Editing a minibinder against an SPT4 homolog

The target is the transcription elongation factor SPT4 homolog from Mesangiospermae.

Target sequence: MGSAPAQIPTSFGHELRACLRCRLVKTYDQFRDAGCENCPFFKMEEDHERIVEVTTPNFNGIISVMDPSRSWAARWLRIGKFAPGCYTLAVSEPLTEEMQHVCQEERVQYVPPKRM

Starting minibinder: QEYVYIWFKDPVPRERAEEYMRELERELRRMGFRIISARIEGNEIIIRARNPDGNLVIWIVFLQ

Predicted complex (target, then binder):
């Protein structure tokens, strides 16, 4: 029995956002209603300002990964330990310094985006 | 045998498609894949490559 999957985006338009830590792609409303399944410590549910702080609409490329622990694509993207779901290939901005500190306090890995 | 599908919110300009294919090839080689073929056919990039275990993975990137 694998990890419980994250929500799958209900639309693929401009309302999509990507989590700045794990790169999970969902709609704004899905992040508002349930947060990021990989990053509950962000506590973004019902918190517009936190949502915009830890997610971004500025991402490029989308891949669906339904078995991340066995997928070479997931290894390539460093999402092998994250929930099954839709992920972006890249985000254009890093987490704020405050939220990077939260990741350190929670003892979870954060890898900033590559220069591209 | 694994199939990997990638898509984008907006259509990919022609000049970026070639660049993206080369970038993906570099990343696959870095991971230990052996590229069998890489080409753009119509609106798709298609890369056939064997992973380090010797199994075929077909990467399909939708450009539109």

All structures and binding effects described here are predicted by computation rather than measured.

1. As long as E2P + E27R + F33M + P52F is included, the binder is predicted to fall far short of the starting design. Originally, binder Glu2 hydrogen-bonds to target Ser71, loop residues Phe33 and Pro52 rest against target Trp72, and Glu27 grazes target Trp76. The mutant has no reliable binding pose, so no single edit can be blamed.

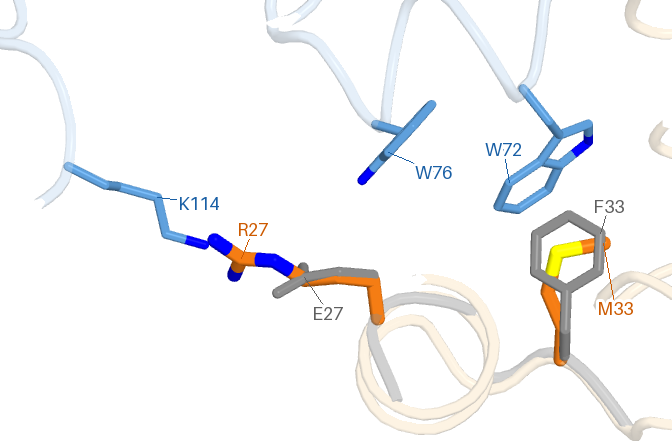
E27R and F33M overlaid on the earlier pose near target Trp72, Trp76 and Lys114, with old side chains gray, new ones orange and target residues blue. These views use one predicted model apiece and draw its polar contacts as dashes; the text counts only contacts that most of the models share.

2. Should the binder carry W7Y + F8N + M31D + V57M, its predicted affinity rises. The pose shifts. Binder Tyr7 keeps the backbone hydrogen bond to target Ile62 without tryptophan's packing, Asn8 makes only light contact, and Asp31 gives up methionine's hold on target Trp72 and Trp76. Met57 now reaches both rings, and binder Glu2 adds hydrogen bonds to Trp72. These gains may outweigh the losses, and all four edits carry forward.

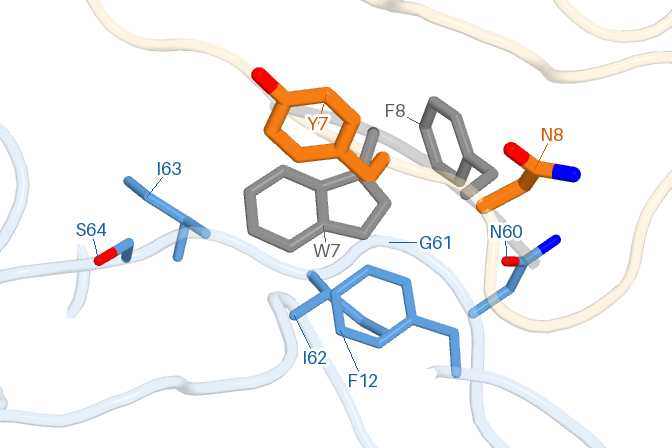
W7Y and F8N beside target Phe12 and Asn60 through Ser64.

3. In the K9G + F33L mutant, predicted recognition of the target is much poorer than in the best design so far, and docking is uncertain. Binder Lys9 had touched target Leu16 and Phe59 and hydrogen-bonded to Gly13, Pro57 and Asn60, while Phe33 lay against target Trp76. Glycine removes a side chain and loosens the loop, and leucine removes a ring. Either could matter.

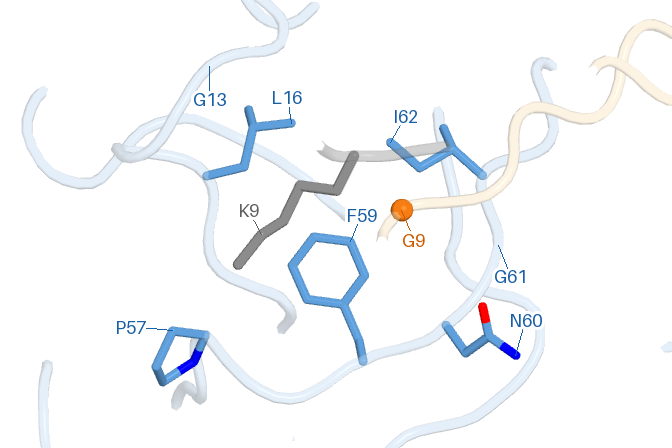
K9G near target Gly13, Leu16, Pro57, Phe59 and Asn60.

4. With E2A + L56V included, the binder is expected to badly underperform the best design so far, and no dependable pose emerges. Alanine cannot make the side-chain hydrogen bonds that binder Glu2 offers target Ser71 and Trp72. Binder Leu56 only brushed Trp72, making the glutamate's loss the likelier cause.

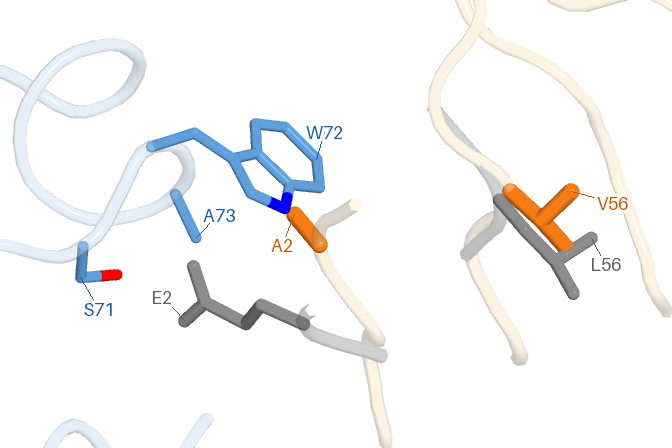
E2A and L56V overlaid on the earlier pose near target Ser71, Trp72 and Ala73.

5. Should the binder carry N55G + W59F, its computed affinity improves. Binder position 55 loses its contact with target Trp72, while position 59, on the same strand, trades a faint touch on target Leu89 for packing against Trp76. Binder Leu28 and Asp31 also engage Trp76, suggesting a snugger fit around that ring. Both edits are kept.

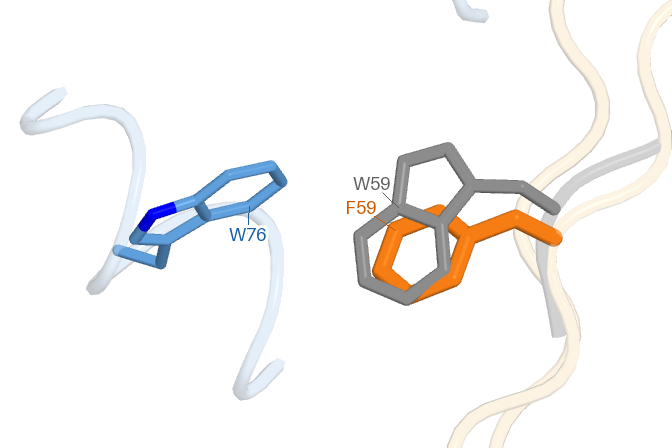
W59F beside target Trp76, with the old binder overlaid on the new pose.

6. In the E2L + Y7I mutant, modelled recognition is far weaker than in the best design so far, with no trustworthy pose. Binder Glu2 had bonded to target Ser71 and the backbone of Trp72 and Ala73, polar groups that leucine's side chain cannot satisfy. Binder Tyr7 held target Ile62 through its backbone, which isoleucine could in principle also do.

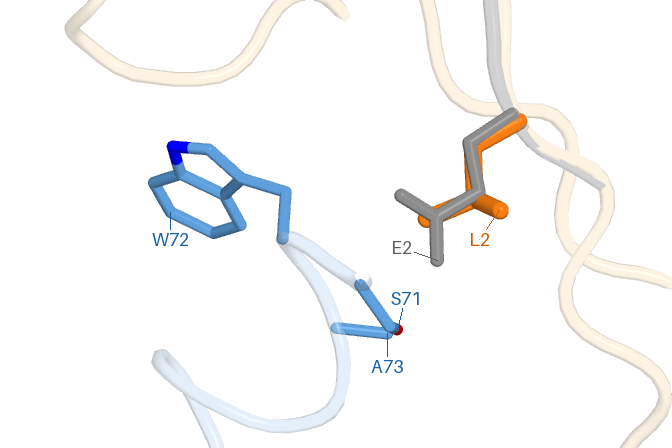
E2L overlaid on the earlier pose near target Ser71, Trp72 and Ala73.

7. As long as E2T + D10S + D31L + N51R is present, the binder is predicted to trail the best design so far badly, and its placement is unresolved. Threonine is shorter than Glu2 and uncharged. Leucine cannot reproduce Asp31's hydrogen bond to target Trp76 or salt bridge to target Lys114. Binder Asn51 had leaned on target Trp72, while Asp10 had no lasting contact.

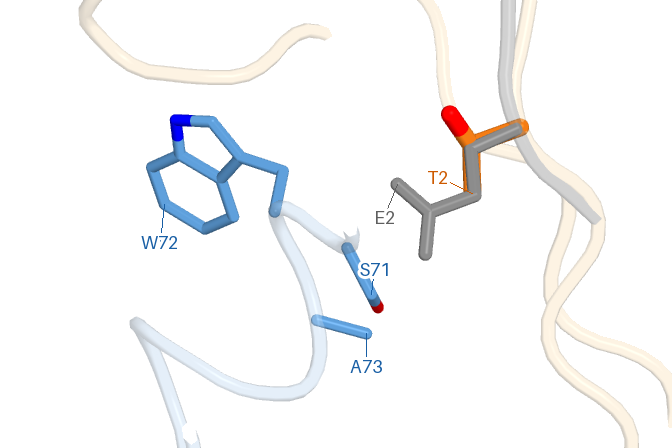
E2T overlaid on the earlier pose near target Ser71, Trp72 and Ala73.

8. Should the binder carry E2F + F33Q, its predicted affinity drops sharply and no convincing pose remains. A ring replaces binder Glu2's hydrogen-bonding carboxylate, and a polar amide replaces the Phe33 ring that met target Trp72 and Trp76. Both sites plausibly receive unsuitable chemistry.

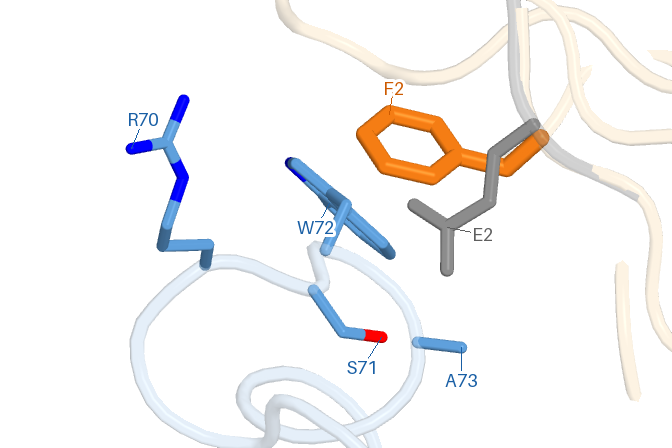
E2F overlaid on the earlier pose near target Arg70 through Ala73.

9. In the Y7T + I40V mutant, predicted recognition is essentially unchanged. Binder Thr7 retains the backbone bond to target Ile62, suggesting that this strand pairing needs no aromatic side chain. Binder position 40 stays off the interface, and Tyr20 gains a hydrogen bond to target Asn60. Neither edit is adopted here.

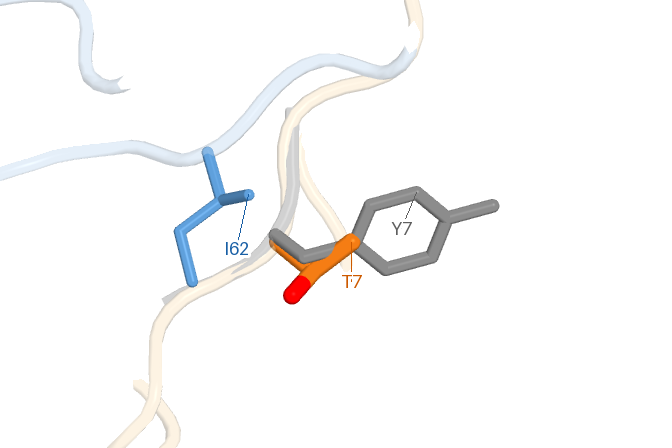
Y7T beside target Ile62.

10. With I6L + F33V included, the binder is expected to lag far behind the best design so far. Binder Leu6 keeps isoleucine's contact with target Leu89 and adds Ile63. Val33 still reaches target Trp72 but loses Trp76, so the smaller side chain is the more evident suspect.

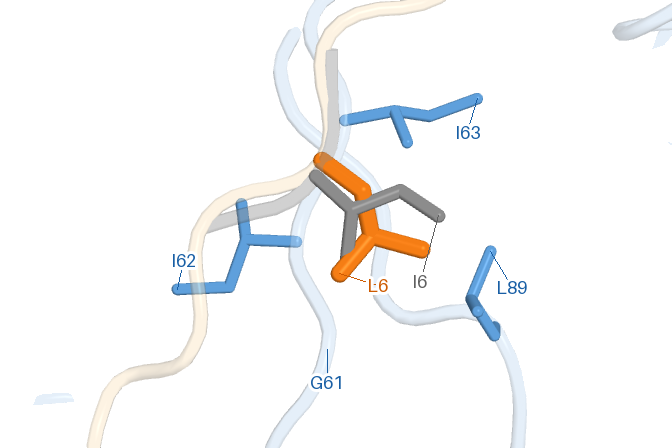
I6L among target Gly61, Ile62, Ile63 and Leu89.

11. Should the binder carry E18R + I40V, its modelled affinity increases. Neither helix position 18 nor strand position 40 contacts the target consistently before or after, so contacts do not explain the gain. Both edits carry forward.

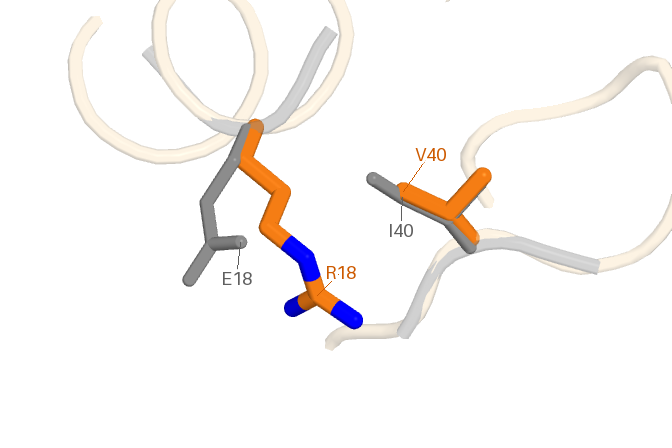
E18R and I40V, with no target residue near enough to draw.

12. In the E2D + I6E + F33V + D53Q mutant, predicted recognition is far poorer than in the best design so far, and the pose is doubtful. Aspartate keeps Glu2's charge but shortens its reach. Glu6 puts a charge where isoleucine met target Gly61 and Leu89, and Val33 again removes the ring. Binder Asp53 had hydrogen-bonded to target Trp72 and formed a salt bridge with Arg75, which neutral glutamine cannot form.

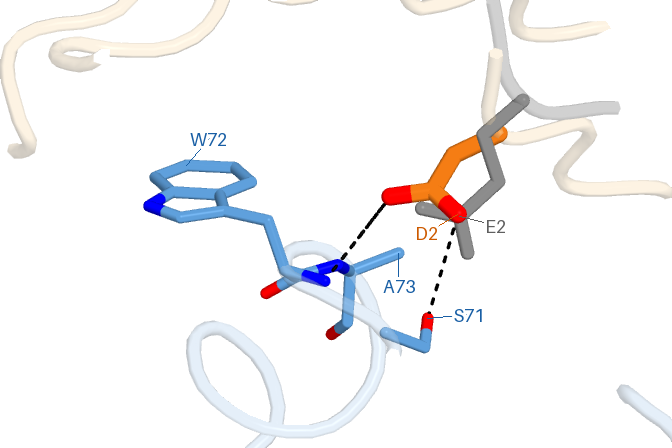
E2D near target Ser71, Trp72 and Ala73.

13. As long as K9G + F59I is included, the binder is predicted to do much worse than the best design so far, without a settled pose. Binder Lys9 had contacted target Gly13, Pro57 and Phe59, and the binder's own Phe59 had pressed against target Trp76. Losing packing at both patches may be too costly.

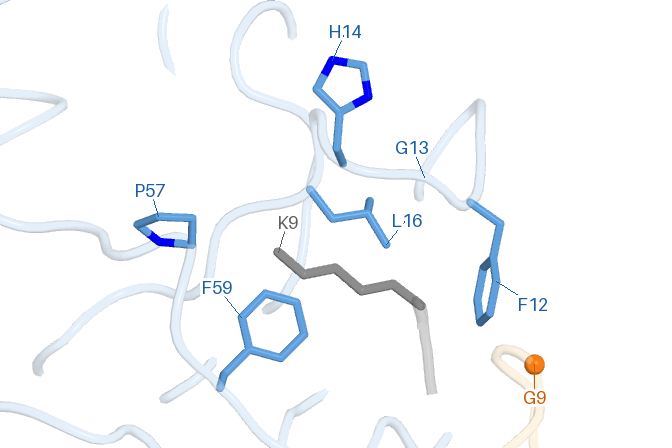
K9G overlaid on the earlier pose near target Gly13, Pro57 and Phe59.

14. Should the binder carry Y5F + F33T, its expected affinity falls steeply. Binder position 5 skims target Ile62 and Ile63 with either ring. Thr33, however, loses target Trp76 and scarcely reaches Trp72, and binder Asp53's hydrogen bond to Trp72 disappears. Binder Leu24 gains contact with Trp76, apparently too little to compensate.

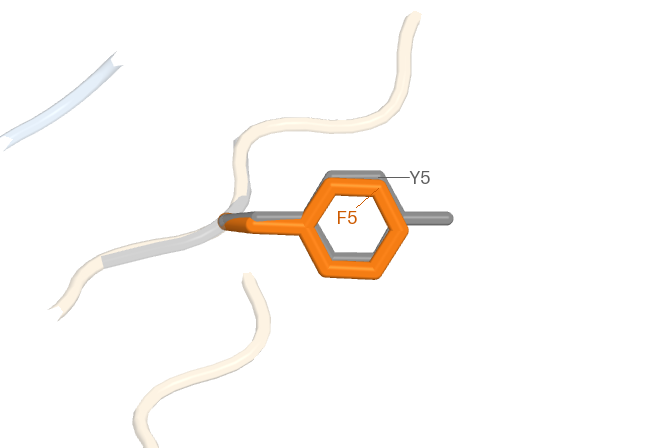
Y5F, with no target residue near enough to draw.

15. In the Y20T + P52Y mutant, computed recognition is much weaker than in the best design so far. Binder position 20 loses its light contact with target Asn60 and Gly61. Tyr52 does not keep proline's contact with target Trp72, and Asp53's hydrogen bond there goes too, perhaps because proline shaped the loop. Binder Arg30 also approaches the like-charged target Arg115.

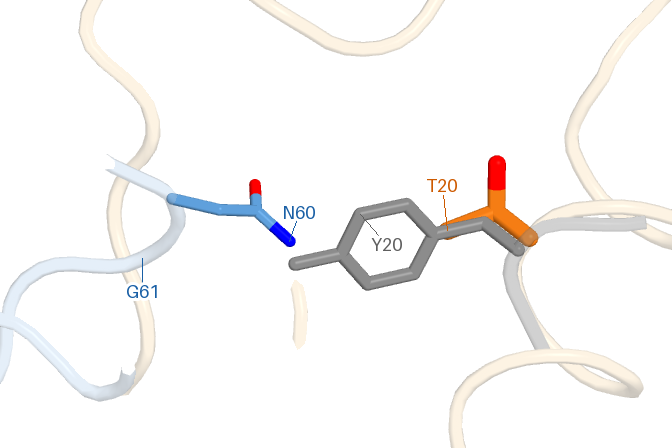
Y20T near target Asn60 and Gly61.

16. With E27D + N51L included, the binder is predicted to underperform the best design so far. Binder position 27 has no persistent target contact either way. Leu51 touches target Trp72 as asparagine did, but binder Phe33 and Pro52 lose their packing against that ring, and Asp53 loses its hydrogen bond to it. Asparagine may help organize these neighbors.

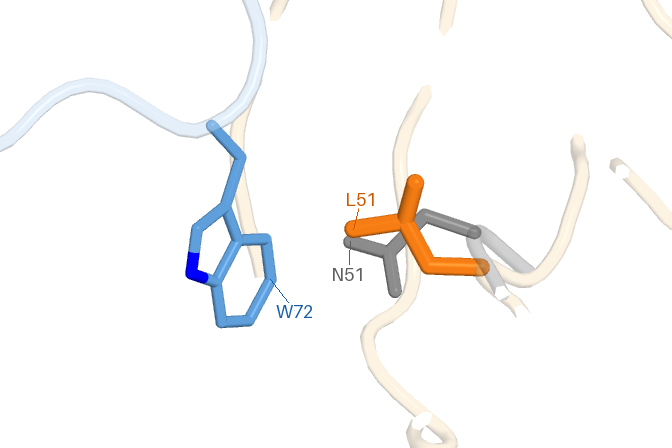
N51L beside target Trp72.

The best design overall is mutant 11, carrying W7Y + F8N + E18R + M31D + I40V + N55G + V57M + W59F. Its interface is modelled with confidence, and it is predicted to bind far better than the start.

Final minibinder: QEYVYIYNKDPVPRERAREYMRELERELRRDGFRIISARVEGNEIIIRARNPDGGLMIFIVFLQ

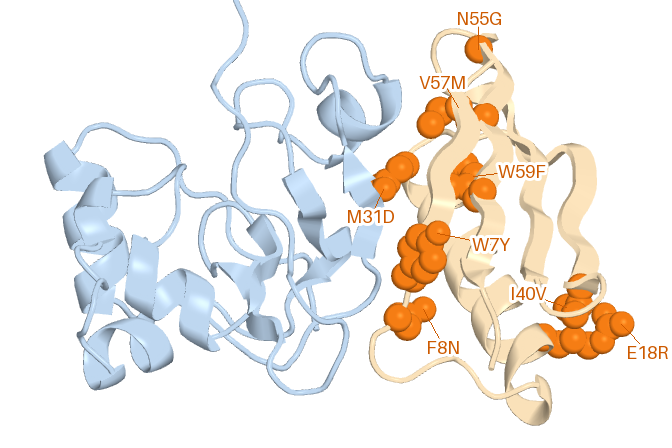
The whole final complex, with the target pale blue, the binder pale orange and side chains that differ from the start as orange spheres.

The predictions favor a binder that surrounds the target's helical Trp72 and Trp76. Binder Phe33 spans both rings, Leu28 and Phe59 meet Trp76, and Asn51, Pro52 and Met57 meet Trp72. Acidic side chains complete this patch: binder Glu2 bonds to target Ser71 and the adjoining backbone, Asp31 pairs with target Lys114, and Asp53 with target Arg75.

Along the target's strands, the models favor hydrophobic binder residues at 4 and 6, facing Ile63 and Leu89, and a backbone bond from position 7 to Ile62, where tyrosine or threonine serves. Binder Lys9 supplies a long side chain against target Gly13 and Phe59.

The predictions argue against replacing Glu2 or Phe33, putting glycine at 9, or disturbing positions 51 to 53. Every mutant combines edits, so these preferences are inferences, best supported at positions 2 and 33, where every replacement tried accompanies a large predicted loss.